The target was a YdhG-like domain-containing protein from Demequina.

Target sequence: MTHEEVERWMGHYDNPMKDVVQRIRQIILASDDRIEETIKWSTPTFTYKGNLASFFPKSTHHATLMFHEGALIPGTFRHLEGSGKEGRAMKIVSIAEAEERRDEINAIVQAWIAWKDGASTAS

Starting nanobody, numbered sequentially along its chain: QVQLQESGGGLVQAGGSLRLSCTTSGRTEGIFFMSWFRQAPGEEREFVGAILVKKGQTYYADSVKGRFTISRDNAKNTFYLQMNSLKTEDTAVYYCAAAARNRPSGTIPPKDYWGQGTQVTVSS

Modelled complex:
Amino acid sequence: MTHEEVERWMGHYDNPMKDVVQRIRQIILASDDRIEETIKWSTPTFTYKGNLASFFPKSTHHATLMFHEGALIPGTFRHLEGSGKEGRAMKIVSIAEAEERRDEINAIVQAWIAWKDGASTAS
Amino acid sequence: QVQLQESGGGLVQAGGSLRLSCTTSGRTEGIFFMSWFRQAPGEEREFVGAILVKKGQTYYADSVKGRFTISRDNAKNTFYLQMNSLKTEDTAVYYCAAAARNRPSGTIPPKDYWGQGTQVTVSS
């Protein structure tokens, strides 16, 4: 059901960054099969006991992954940008850059899952 | 360790079909996500499609959606890419890649394992 909503959204997504968005989506889903995908705020959103990240779909020059609680995820993540209390963004301009960020994205996903499972309360 | 081996590539006429196989061996019980990629000479590697192993959900690039189908055979540790209505632009080396769970779990990212590739050539 939620997979079908994201597939439908991708089918109507007309943007030069679509292939980069699809690669990032593949990277996140390949990080851990406990991650779910759905549509929230009219955009693909990845979840696990909360909202991990969403795409900001409007830019034509980069794919933007918004981590709604990115500042709060335990760990240090070099390519998360922003100065707000909670949110962070990662901007990716190409397939090659998505691959360069693969390990960091995977680390963020694992840190999120550990944090939401309560295993990170001592950190 | 996980080892992947692609097979089933070859020369085919436009409009034809091929089925690629990705045979997995080694510590395969941790594999949770299997992807197909392709790369033409001088091009960046392109995502083709993927399957979430446990849920069976499949994902496809727009360029192949409706023409390509990913499936698996649990008994043989084998994943398939069925390619129908082939076009000359489908000519590439095709790779399978597997994501496997880390042991122990936590902040260590999963490892991707790659096959060596199989050539698919679609003639006009």
């Amino acid at each position: 059901m939620t997979h079908e909503e994201v597939e439908r959204w991708m089918g109507h997504y007309d943007n030069p960054m679509k292939d980069v968005v699809q690669r990032i989506r593949q990277i996140i889903l390949a990080s851990d099969d406990r991650i779910e995908e759905t549509i929230k705020w009219s955009t693909p959103t990845f979840t696990y006991k909360g909202n991990l990240a969403s795409f900001f779909p409007k830019s034509t020059h980069h794919a933007t992954l918004m981590f709604h609680e990115g500042a709060l995820i335990p760990g240090t993540f070099r390519h998360l940008e922003g100065s707000g209390k909670e949110g962070r963004a990662m901007k990716i301009v190409s397939i090659a850059e998505a691959e360069e960020r693969r390990d960091e994205i995977n680390a963020i996903v694992q840190a999120w899952i550990a944090w939401k499972d309560g295993a990170s309360t001592a950190s | 360790q996980v080892q992947l081996q692609e097979s089933g590539g070859g020369l085919v006429q436009a409009g034809g079909s091929l089925r690629l196989s990705c045979t997995t061996s080694g510590r395969t019980e941790g594999i949770f996500f299997m992807s197909w990629f392709r790369q033409a000479p001088g091009e960046e590697r392109e995502f083709v499609g993927a399957i979430l192993v446990k849920k069976g959900q499949t994902y496809y690039a727009d360029s192949v959606k409706g023409r390509f189908t990913i499936s698996r055979d649990n008994a043989k540790n084998t994943f398939y890419l069925q390619m129908n209505s082939l076009k000359t632009e489908d000519t590439a080396v095709y790779y399978c890649a597997a994501a496997a769970r880390n042991r122990p779990s936590g902040t260590i990212p999963p490892k991707d394992y790659w096959g060596q590739g199989t050539q698919v050539t679609v003639s006009s």

All structures and binding effects described here came from computer prediction, not from experiments.

## Mutant 1: positions 54 and 100

K54->R replaced a CDR2 lysine that grazed target D33, and A100->P a CDR3 alanine with no steady contact. Their predicted effect was to reduce binding sharply relative to the starting design. No reliable complex emerged, perhaps because proline distorted CDR3, though neither replacement was tested alone.

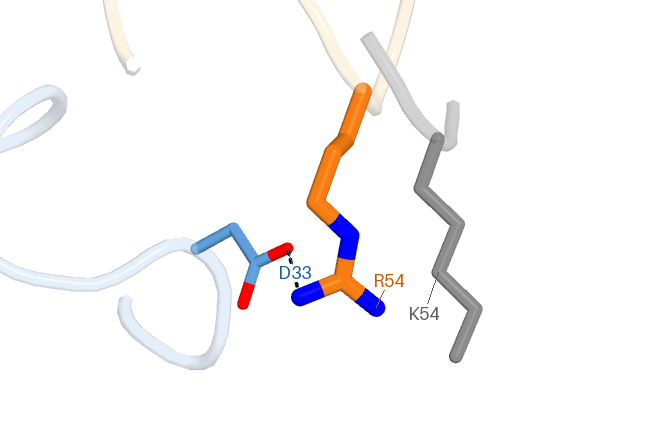
K54->R near target D33, with the old side chain gray, the new one orange and the target blue. Dashes in these pictures mark polar contacts in a single prediction; a bond that most other predictions lack is treated as absent in the text.

## Mutant 2: positions 59 and 106

Y59->F removed the hydroxyl from a CDR2 tyrosine lying against target H3, R25 and L29. G106->F enlarged a CDR3 glycine that brushed target Q110. In short, the prediction was far worse. The nanobody had no dependable placement, which could reflect either the missing hydroxyl or the added bulk.

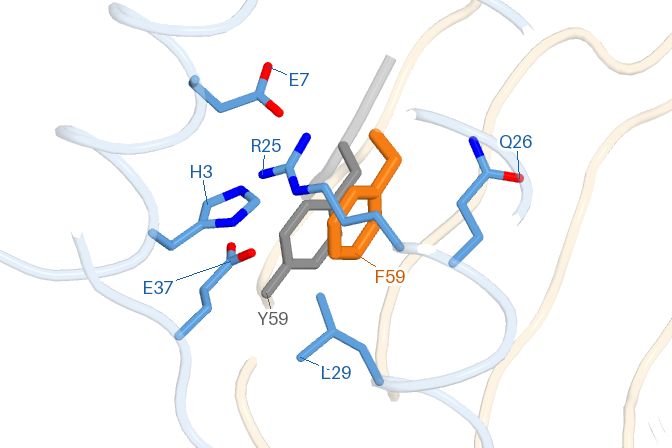
Y59->F with target H3, E7, R25 and L29.

## Mutant 3: positions 57 and 108

Q57->S shortened a CDR2 residue resting on target H3, and I108->Y changed a CDR3 residue skimming target Q110. Checked computationally, the pair looked like a wash and was not kept. Both contacts persisted, suggesting that neither required the original side chain.

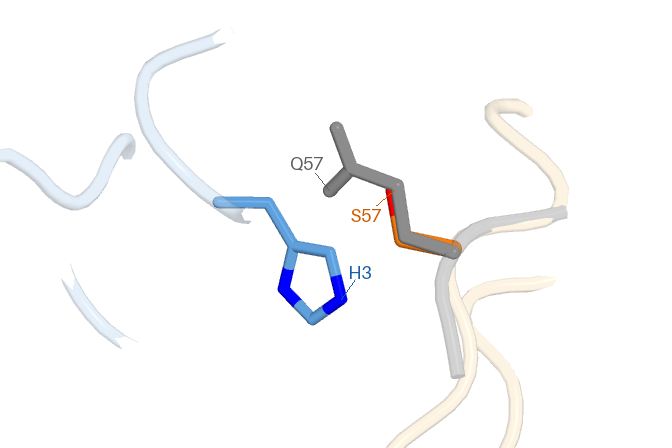
Q57->S beside target H3.

## Mutant 4: positions 32, 57 and 107

F32->N replaced a CDR1 ring covering target A30 through D33. It came with Q57->S, against target H3, and T107->V in CDR3, marginally touching target Q110. Together they greatly reduced predicted binding, leaving no credible complex. Since serine 57 had been tolerated, losing the ring was a plausible cause.

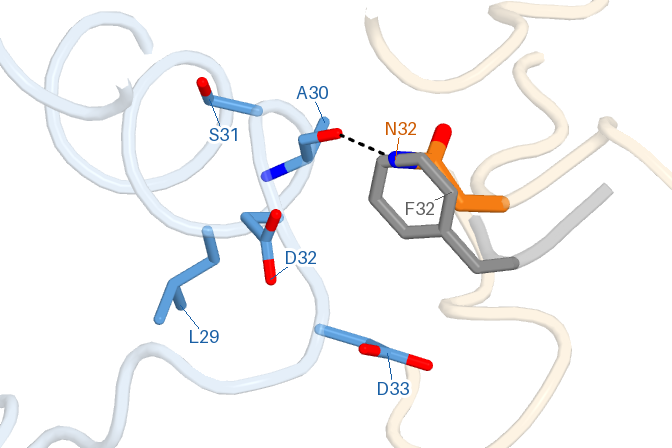
F32->N with target L29 through D33.

## Mutant 5: positions 57 and 101

Q57->T altered the residue against target H3, and R101->P removed a CDR3 arginine salt-bridged to target D33. The computed verdict was much worse, with no trustworthy pose. Proline cannot supply that charge and restricts the backbone, making it the likelier culprit.

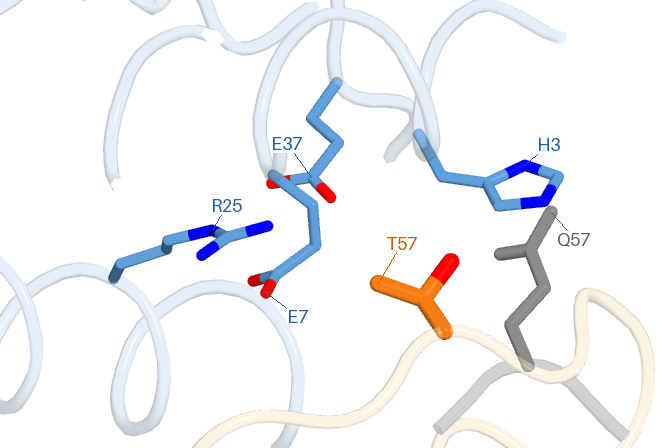
Q57->T with target H3, E7, R25 and E37.

## Mutant 6: positions 32 and 33

F32->H and F33->Y made two CDR1 rings more polar. The first had covered target A30 through D33, the second target L29 and A30. In silico, this looked like a major downgrade. No convincing complex formed, possibly because polar groups are costly to bury against leucine and alanine.

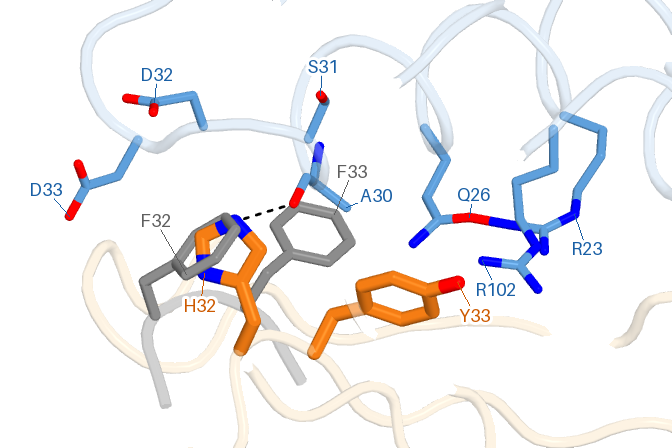
F32->H and F33->Y with target Q26 and A30 through D33.

## Mutant 7: positions 32, 52 and 110

F32->I replaced the ring over target A30 through D33, L52->N a CDR2 leucine grazing target L29 and D33, and P110->N a CDR3 proline against target S31. Their effect was a steep fall in predicted binding. The pose became uncertain, perhaps from disturbing several nonpolar surfaces at once.

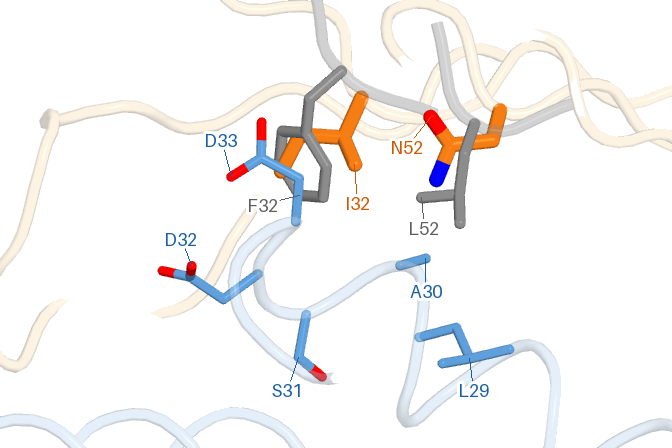
F32->I and L52->N with target L29 through D33.

## Mutant 8: positions 32, 57 and 59

F32->M changed the ring over target A30 through D33. Q57->D and Y59->F changed two residues against target H3, the latter also meeting R25 and L29. In a word, the prediction was neutral, and the starting design stayed.

M32 contacted target A30 and R102, while F59 met target H3, R25 and Q26. D57 kept target H3 but approached the like-charged E37. Binder L52 gained packing against target L29, and binder K55 a hydrogen bond to the target's I35 backbone, while R101 lost its salt bridge. Gains and losses apparently balanced. The tolerance of F59 here also pointed toward G106->F as mutant 2's problem.

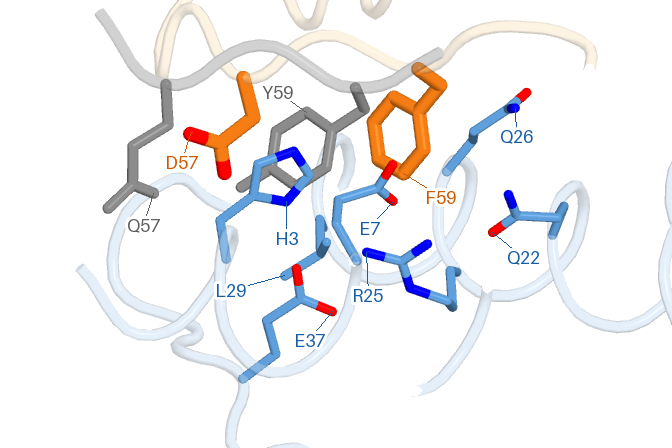
Y59->F and Q57->D with target H3, R25, Q26 and E37.

## Mutant 9: positions 54, 58 and 99

K54->Y and A99->L enlarged residues lightly touching target D33 and A30, respectively. T58->N changed a CDR2 residue whose backbone hydrogen-bonded to target H3. Modelling indicated a severe downgrade, without a reliable pose. Leucine may have crowded CDR3 against the target, although its effect was not isolated.

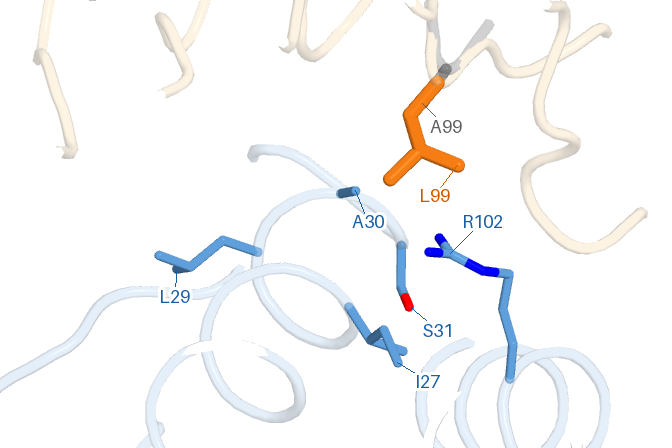
A99->L, overlaid on the earlier pose, with target L29, A30 and R102.

## Mutant 10: positions 35, 59 and 110

S35->Y enlarged a CDR1 serine lacking steady contact, Y59->N removed the ring against target H3, R25 and L29, and P110->Q replaced the proline on target S31. They reduced predicted binding drastically. With no dependable complex to inspect, lost aromatic packing was only one plausible explanation.

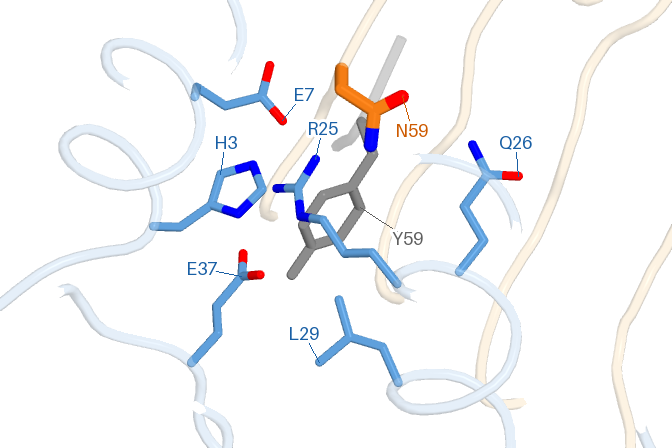
Y59->N with target H3, R25 and L29.

## Mutant 11: positions 59 and 112

Y59->R replaced the ring against target H3, R25 and L29, and D112->R reversed a CDR3 charge just within reach of target R102. Put briefly, the prediction was far worse. The nanobody could not be placed reliably, perhaps because each new arginine faced a target arginine.

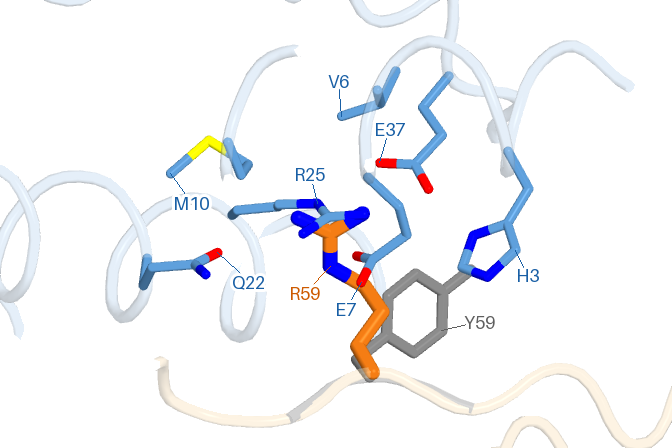
Y59->R, overlaid on the earlier pose, with target H3, E7 and R25.

## Mutant 12: positions 99 and 106

A99->S and G106->D added polarity to CDR3 residues that grazed target A30 and Q110, respectively. Checked computationally, this looked like an upgrade, and it became the best design so far. Both contacts remained marginal and did not explain the gain.

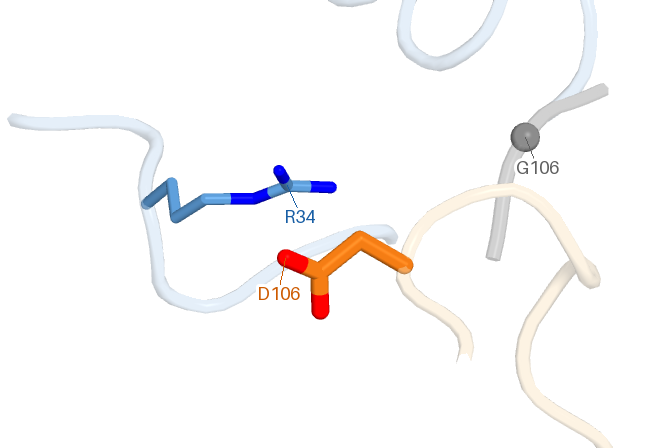
G106->D near target R34, with the old binder overlaid on the new pose.

## Mutant 13: positions 33, 101 and 106

Starting from mutant 12, F33->V shrank the residue on target L29 and A30, and R101->L removed an arginine now bridging target D32 and D33. D106->G restored glycine near target Q110. The effect was to cut predicted binding heavily. No credible pose remained, plausibly because both packing and charge pairing suffered.

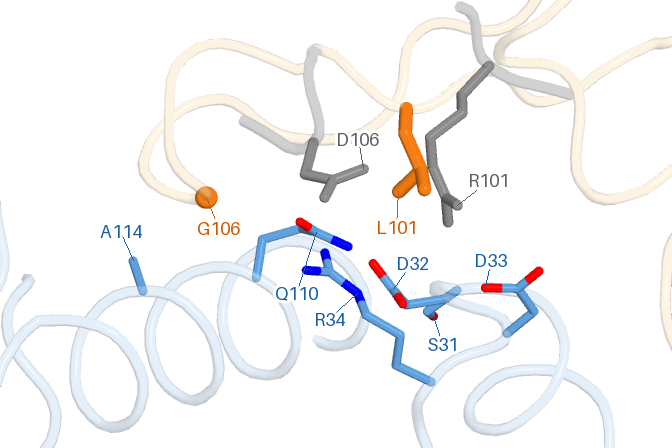
R101->L and D106->G with target D32, D33, R34 and Q110.

## Mutant 14: positions 33, 99 and 112

F33->M replaced the ring on target L29 and A30, S99->F enlarged the serine brushing A30, and D112->Y removed an aspartate now salt-bridged to target R102. The computed verdict was much worse than mutant 12, with no settled pose. As in mutant 9, a bulky residue at 99 may not have fitted.

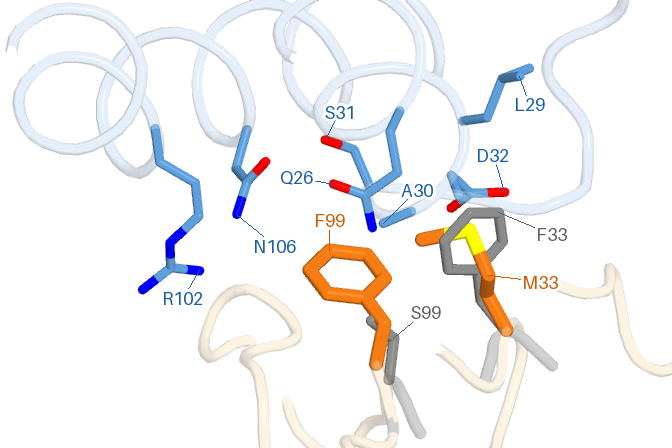
S99->F and F33->M, overlaid on the earlier pose, with target L29, A30 and R102.

## Mutant 15: positions 57 and 59

Q57->T and Y59->R changed two residues against target H3, the tyrosine also touching R25 and L29. In silico, they looked like a large downgrade from the best design so far. No reliable complex appeared. Arginine again seemed a poor substitute for the ring, though threonine could have contributed.

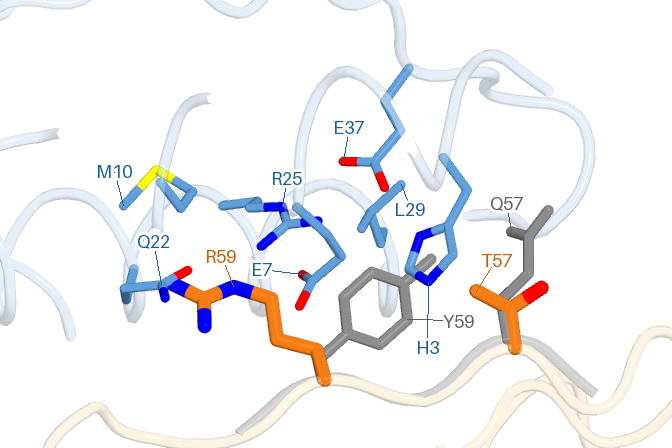
Y59->R and Q57->T, overlaid on the earlier pose, with target H3, R25 and L29.

## Mutant 16: positions 104, 106 and 112

In CDR3, P104->G replaced a proline without steady contact, D106->V an aspartate skimming target Q110, and D112->Y the aspartate paired with target R102. Together they greatly improved predicted binding over mutant 12, and all were kept.

G104 still made no steady contact, but V106 lay against target R34. Y112 hydrogen-bonded to target Q26 and rested on R102, while the backbone of binder R45 gained a hydrogen bond to target R23. Arginine offers a hydrocarbon stem and a flat face as well as charge, which may explain why valine and tyrosine suited these sites. No single replacement could be credited.

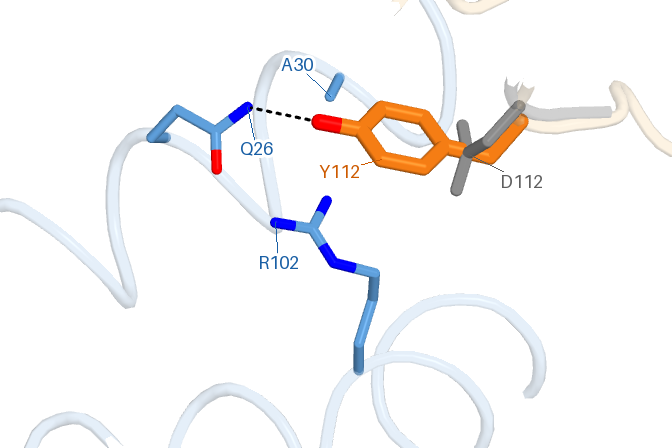
D112->Y with target Q26, A30 and R102.

## What the predictions favored

The best design overall was mutant 16, predicted to bind far better than the start. It carried A99->S, P104->G, G106->V and D112->Y.

Final sequence: QVQLQESGGGLVQAGGSLRLSCTTSGRTEGIFFMSWFRQAPGEEREFVGAILVKKGQTYYADSVKGRFTISRDNAKNTFYLQMNSLKTEDTAVYYCAASARNRGSVTIPPKYYWGQGTQVTVSS

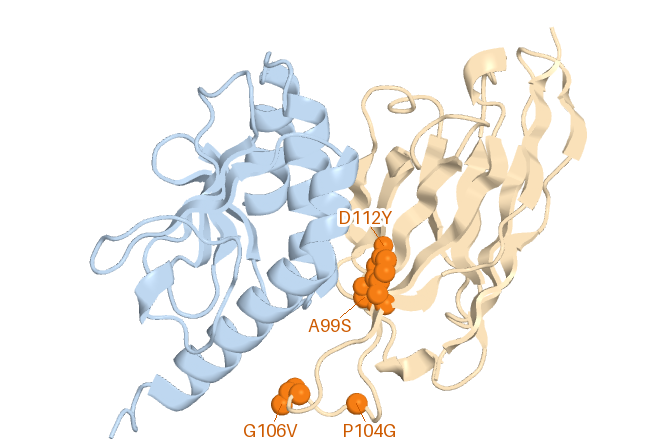
The final complex, with the target pale blue, the binder pale orange and side chains differing from the start as orange spheres.

The predictions favored aromatic packing along the target's R23 to S31 helix and the following loop, supplied by binder F32, F33 and Y59 and framework F37 and F47. Methionine at 32 and phenylalanine at 59 were tolerated in one combination, and position 57 accepted serine or aspartate.

Complementary charges accompanied this packing: binder K55 paired with target E36, D62 with target K18, K65 with target E7, and R101 with target D32 and D33, despite the nearby target R34. Binder S35 hydrogen-bonded to target Q26. The favored CDR3 combined a small serine at 99, hydrogen-bonded to the target's A30 backbone, with glycine at 104, valine at 106 and tyrosine at 112.

The predictions argued against polar or beta-branched residues at 32, replacing F33, nonaromatic residues at 59, bulk at 99, and losing R101 or P110. Each warning remained an inference, because every mutant combined several replacements.